Mutating a minibinder against a Pseudomonas helix-turn-helix regulator

The target is a helix-turn-helix transcriptional regulator from Pseudomonas.

Target sequence: MISDNGTVLATVALKTTGRLKLWQLATAKRLMMENLDTGITVTEIAEACALTRSHFTRMFRETEQVPPQQWMREQRLRKSKELLEGSGMMLAEIALECGFCDQSHFCRTFVKAEGISPQAWQRQASF

Starting binder sequence: MSPEQIARAEAVVKRYEREVRNAGRALRKYAQNLRYLLRLLKATPSPATGRQILGMMGRILEKVKAKSKPFARQAADLIRELEAIQ

Modelled complex:
Amino acid sequence: MISDNGTVLATVALKTTGRLKLWQLATAKRLMMENLDTGITVTEIAEACALTRSHFTRMFRETEQVPPQQWMREQRLRKSKELLEGSGMMLAEIALECGFCDQSHFCRTFVKAEGISPQAWQRQASF
Amino acid sequence: MSPEQIARAEAVVKRYEREVRNAGRALRKYAQNLRYLLRLLKATPSPATGRQILGMMGRILEKVKAKSKPFARQAADLIRELEAIQ
Repeated sequence: MISDNGTVLATVALKTTGRLKLWQLATAKRLMMENLDTGITVTEIAEACALTRSHFTRMFRETEQVPPQQWMREQRLRKSKELLEGSGMMLAEIALECGFCDQSHFCRTFVKAEGISPQAWQRQASF
Repeated sequence: MSPEQIARAEAVVKRYEREVRNAGRALRKYAQNLRYLLRLLKATPSPATGRQILGMMGRILEKVKAKSKPFARQAADLIRELEAIQ
């Protein structure tokens, strides 16, 4: 009884311990979103989740299916699209708000990800 | 001092070090942003664009102010945690 059920329970427990707890995931996402413009280290996020850097990185990947740095890059791109579509901000300001070092860096990264320039993106979104 | 008391003090110090690292990273990024915006300001012939760039620099400096403001409160919280170690 216990040995058979214990093996199954141990297997389930190992799978659930491979993922971030709800409070850890919420903390990580909040910190990343609050610091998109300046950057936050994976080590600092892990410390806020009461984990080592290596444990946090593994568990975040298990939970979100991408590494934390990739998740942040994806959120920066999403934010840039929102600002391009609705803010009226100069491209230079959008770049800095999204954590890029300058407009050139932003434009290169955006084209690599989307296939068109931020300006072209704006023109498409006007309709 | 017991090992447990030492560990509690170490946790307080590590938390302070983390907060200093985070603030330092943000402040360095804002300094880089201001330098970039200054280059744009020097390059623009348009007074209207220049005023927009000055506005952007001002908004960066408000972020600097906000990032700097909570350190006194953070220190007070950490002092209380150290005082609670008995």

All structures and outcomes below are predicted rather than measured, and real binding may differ.

The first mutant is R25L/M56R. In the starting binder, R25 on helix 2 rests against target T41, and M56 on helix 3 against target M90 and E93. The mutant underperforms the start by a wide margin in silico. L25 finds no lasting partner, while R56 forms a salt bridge with target E97. Among other shifts, binder R59 loses its salt bridge to target E93, and binder Y36 its hydrogen bond to target Q103. These losses may outweigh the new charge pair, though neither mutation can be blamed alone.

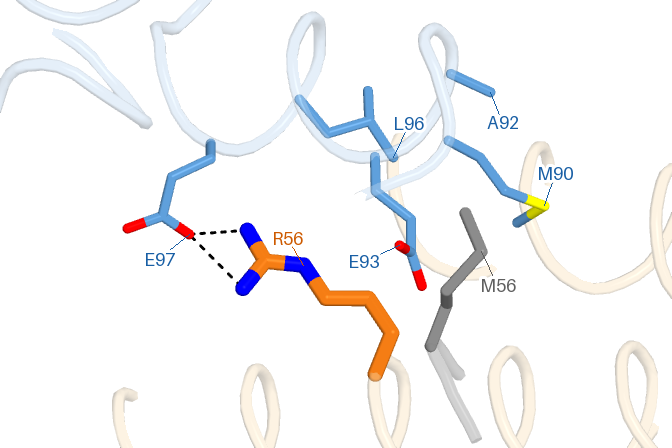
M56R near target M90, E93 and E97, with the old side chain in gray, the new one in orange and target residues in blue. Only one of the repeated predictions is pictured each time, with dashes for its possible hydrogen bonds; some don't hold up in repeat predictions, and the text doesn't count them.

K29I/T49S/K63G alters binder K29, which touches target T38 and hydrogen-bonds to the F100 backbone; binder T49, which grazes target M90; and binder K63, which forms salt bridges with target D37 and E97. The calculation favors this mutant, and it becomes the running best. I29 keeps only the T38 contact, and S49 and G63 have no steady partners. Binder R25, however, gains hydrogen bonds to the target backbone at T38 and G39, which may offset the losses.

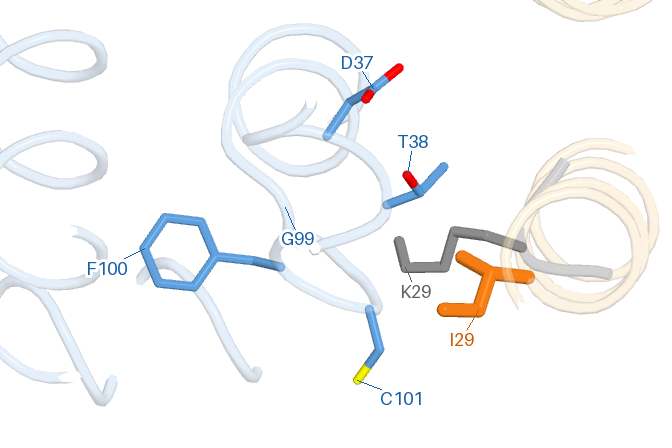
K29I beside target D37, T38 and F100.

P3E/P47S/K67R replaces two binder prolines with no steady target contact, along with K67 on helix 3, which hydrogen-bonds to the backbone of target E34 and pairs with target D37. It is strongly disfavored, and its position on the target cannot be reliably predicted. Arginine keeps the charge, so its different shape or the loss of the rigid prolines may be responsible.

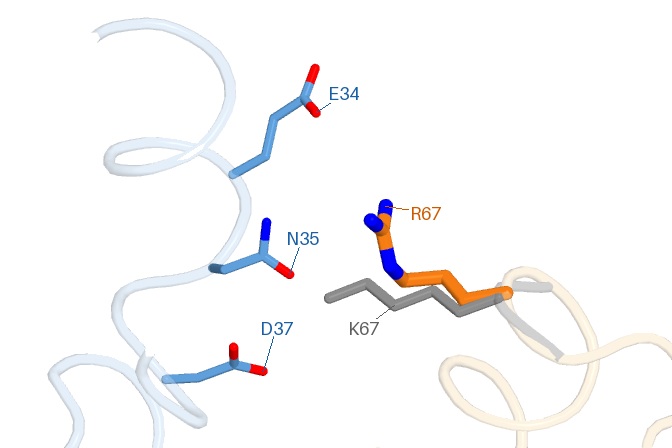
K67R, overlaid on the earlier design's pose, near target E34, N35 and D37.

G58A/P70Q changes a glycine in binder helix 3 and a loop proline, neither in steady contact with the target. The mutant falls far below the running best in silico, with no dependable binding arrangement. Contacts do not explain this; an effect on the binder's own shape is possible.

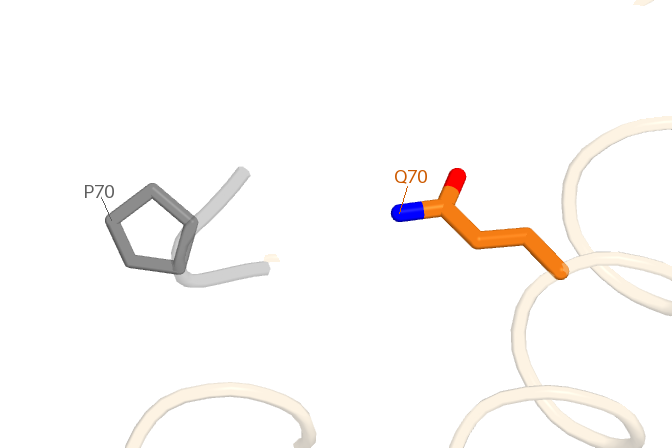
P70Q, overlaid on the earlier design's pose, with no target residue close enough to draw.

In L40Y/Q52S/R59K, the original binder residues line one target patch: L40 brushes A92, Q52 leans on M90, and R59 forms a salt bridge with E93. The calculation heavily disfavors the mutant and leaves its placement uncertain. Tyrosine may crowd the site, or the shorter lysine may reach E93 less well, but the effects cannot be separated.

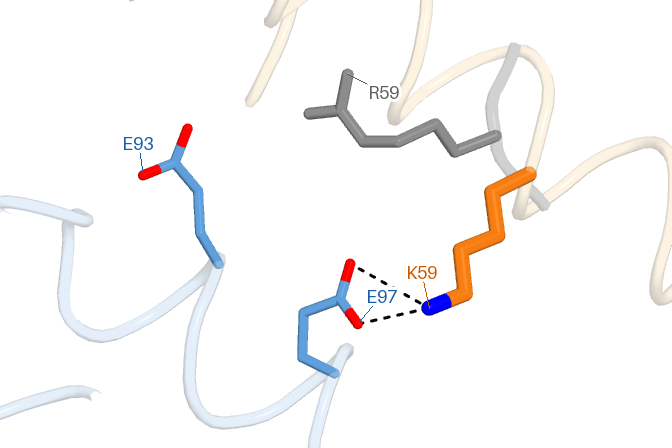
R59K near target E93 and E97.

N33V/M56K changes binder N33, which lies against target L96, and binder M56, which here touches target E93. It underperforms by a large margin, and no trustworthy complex emerges. This is another poor result with a positive charge at position 56, suggesting that a nonpolar side chain suits the site despite the nearby acids, although a second mutation is present each time.

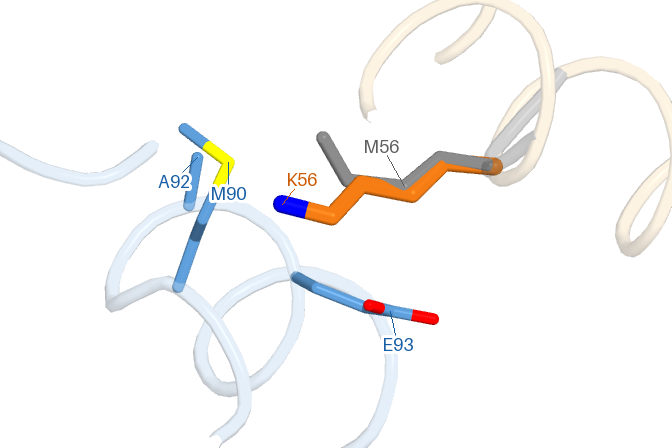
M56K, overlaid on the earlier design's pose, near target M90, A92 and E93.

I29K returns lysine to binder helix 2, where isoleucine touches target T38. The calculation strongly disfavors it. K29 regains its hydrogen bond to the target F100 backbone, and binder R21 and R25 form salt bridges with target E47 and E44, respectively. Yet hydrogen bonds from binder R25 to the target T38 backbone and from binder Y30 to target D37 disappear. The helix may sit less well, and added salt bridges evidently do not guarantee a better prediction.

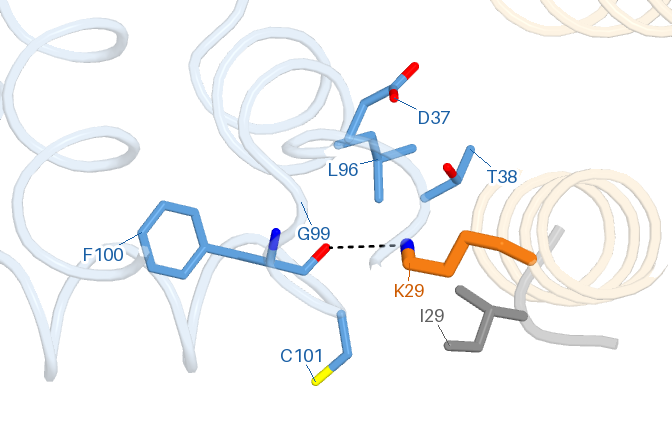
I29K beside target D37, T38 and F100.

I29A/Y30R/L37Q reworks a face of binder helix 2, where I29 and Y30 touch target T38, Y30 hydrogen-bonds to target D37, and L37 meets target L96. This mutant does far worse than the running best in silico and cannot be placed with confidence. Each replacement is smaller or more polar, so lost hydrophobic surface is a plausible cause.

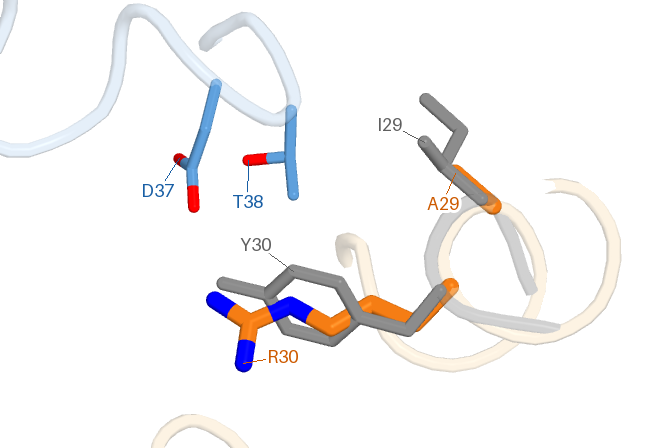
Y30R and I29A, overlaid on the earlier design's pose, near target D37 and T38.

L27P/I29K changes binder L27, a helix 2 residue with no steady target contact, and I29, which rests on target T38. The mutant outperforms the running best in silico and takes its place. K29 still touches T38, P27 has no target partner, and binder R25 loses its hydrogen bond to the T38 backbone. Since I29K alone is strongly disfavored, L27P makes the difference in this background. The contacts do not say why. Proline lacks a backbone NH and often bends or starts a helix, so it may adjust how helix 2 meets the target.

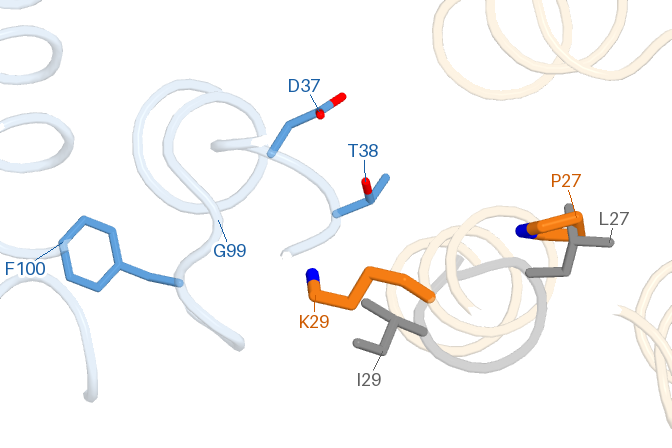
I29K and L27P, with target D37, T38, G99 and F100.

A26K/Y36V/L37W alters binder A26, which touches target T38; binder Y36, which lies against target L96 and D102 and hydrogen-bonds to the Q103 backbone; and binder L37, next to target L96. The calculation disfavors it sharply and yields no reliable arrangement. Valine lacks tyrosine's reach and hydroxyl, while lysine and tryptophan add bulk, and any of these could matter.

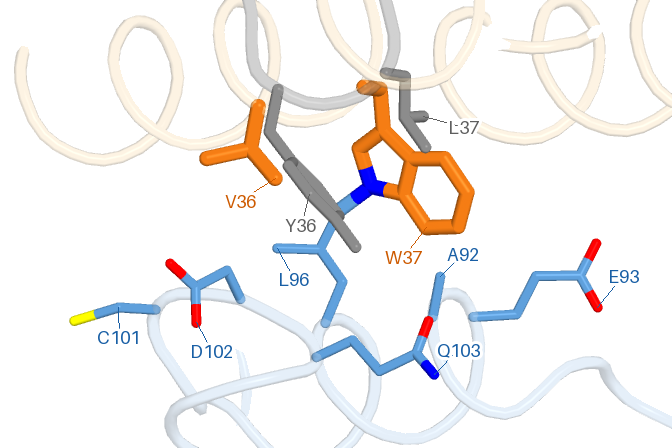
Y36V and L37W near target L96, D102 and Q103.

G63K puts lysine back on binder helix 3, where glycine makes no steady target contact. The mutant is favored and becomes the running best. K63 again forms salt bridges with target D37 and E97, and a long, positive side chain between these acids is the likely source of the gain. The earlier K29I/T49S/K63G mutant may therefore have advanced despite losing this lysine.

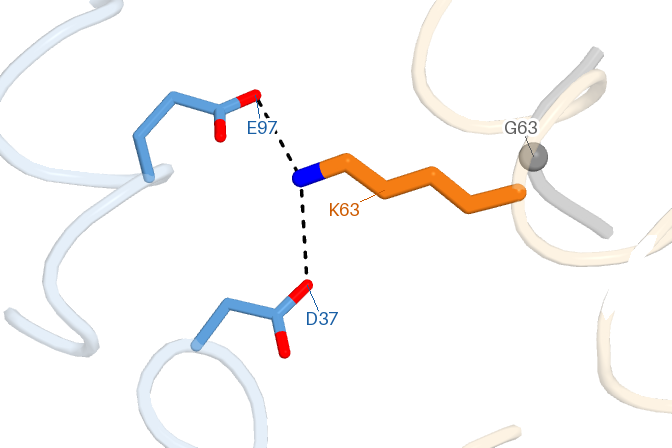
G63K with target D37 and E97.

N33H replaces the binder asparagine that lies against target L96. The calculation finds it about equal to the running best, and it is not carried forward. Histidine touches the same leucine, which suggests that this contact does not depend on asparagine's amide.

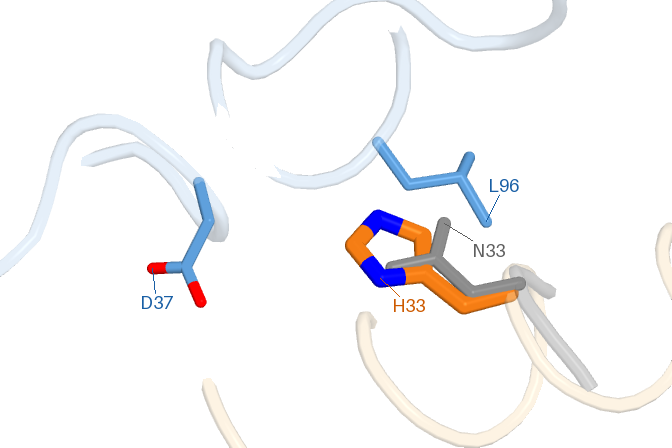
N33H near target D37 and L96.

L37A shortens another binder side chain that meets target L96. The result in silico is essentially unchanged, and the running best keeps its leucine. A37 loses steady contact with the target, while binder I53 comes to rest on target M90. Either the leucine contributes little or the new contact compensates.

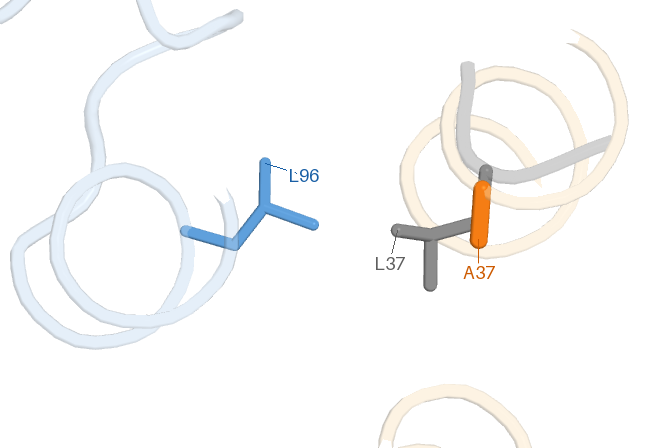
L37A beside target L96.

N33F/Y36V/L37M changes the binder residues surrounding target L96, of which Y36 also reaches target A92, D102 and the Q103 backbone. It greatly underperforms the running best. F33 touches target D37 and L96, but V36 and M37 only graze L96, and the tyrosine's other contacts vanish. Because positions 33 and 37 tolerate other single mutations, Y36V is the likeliest cause, though it is not tested alone.

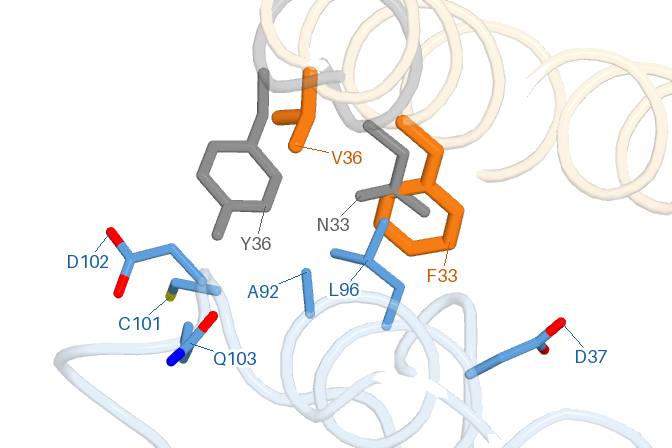
Y36V and N33F among target D37, A92, L96, D102 and Q103.

N33D introduces a negative charge where the binder's asparagine touches target L96. The mutant comes out about level with the running best, which is retained. D33 keeps the L96 contact, and binder K29 gains a hydrogen bond to the backbone of target D37. Position 33 appears to accept varied polar side chains, even an acidic one.

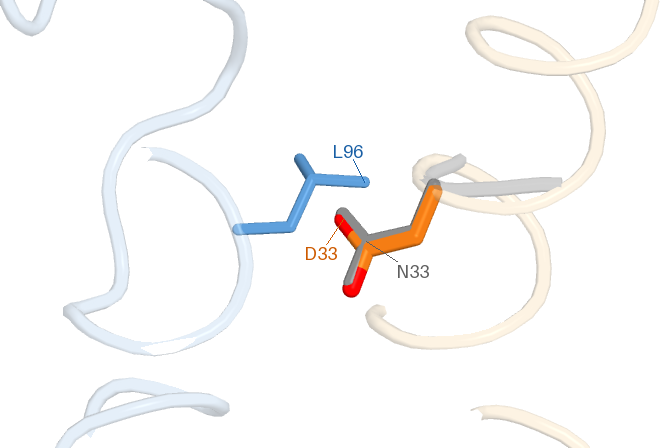
N33D beside target L96.

A26V/Y30A/L40G changes binder A26, which touches target T38; binder Y30, which lies against target D37 and T38 and hydrogen-bonds to D37; and binder L40, which brushes target A92. The calculation disfavors it by a wide margin. V26 still meets T38, but A30 and G40 have no steady partners. Losing the tyrosine is a plausible cause, although valine and glycine could also destabilize the helix.

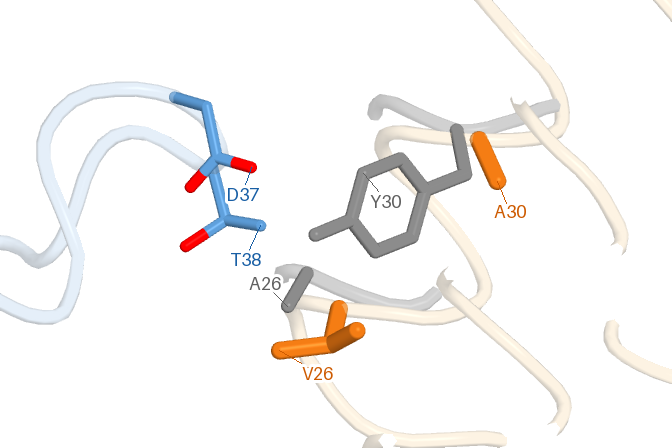
Y30A and A26V near target D37 and T38.

The best design overall is the one produced by G63K, and it far outperforms the start in silico.

Final binder sequence: MSPEQIARAEAVVKRYEREVRNAGRAPRKYAQNLRYLLRLLKATPSPASGRQILGMMGRILEKVKAKSKPFARQAADLIRELEAIQ

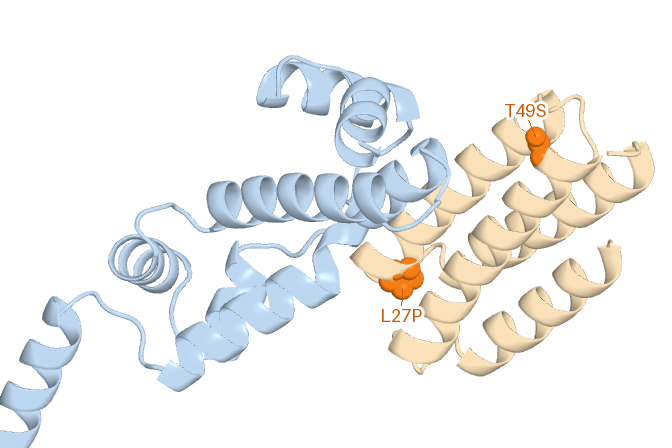
The final complex, with the target in pale blue, the binder in pale orange and side chains that differ from the start as orange spheres.

With both lysines restored, this design differs from the start only by L27P/T49S. Its interface is confidently predicted, yet neither new residue steadily touches the target. The benefit is presumably indirect, perhaps through the positioning of side chains already present.

The predictions favor a binder whose helices 2 and 3 carry the interface. Long, positive side chains meet the target's acids: binder R25 pairs with target E44, R59 with target E93, and K63 with target D37 and E97, the last supported by a single mutation. Binder tyrosines combine ring packing with hydrogen bonding, Y30 at target D37 and T38, and Y36 at target A92, L96, D102 and Q103. Binder A26 and K29 lie against target T38, and uncharged Q52 and M56 cover target M90. Binder position 33 accepts histidine or aspartate, and position 37 accepts alanine, without gain.

The predictions also favor keeping P27 alongside K29 in the binder. They argue against shrinking either tyrosine or placing a positive charge at position 56, although that evidence comes from combined mutations. Binder residues without target contacts, such as G58 and P70, deserve caution too, since changing them together is strongly disfavored.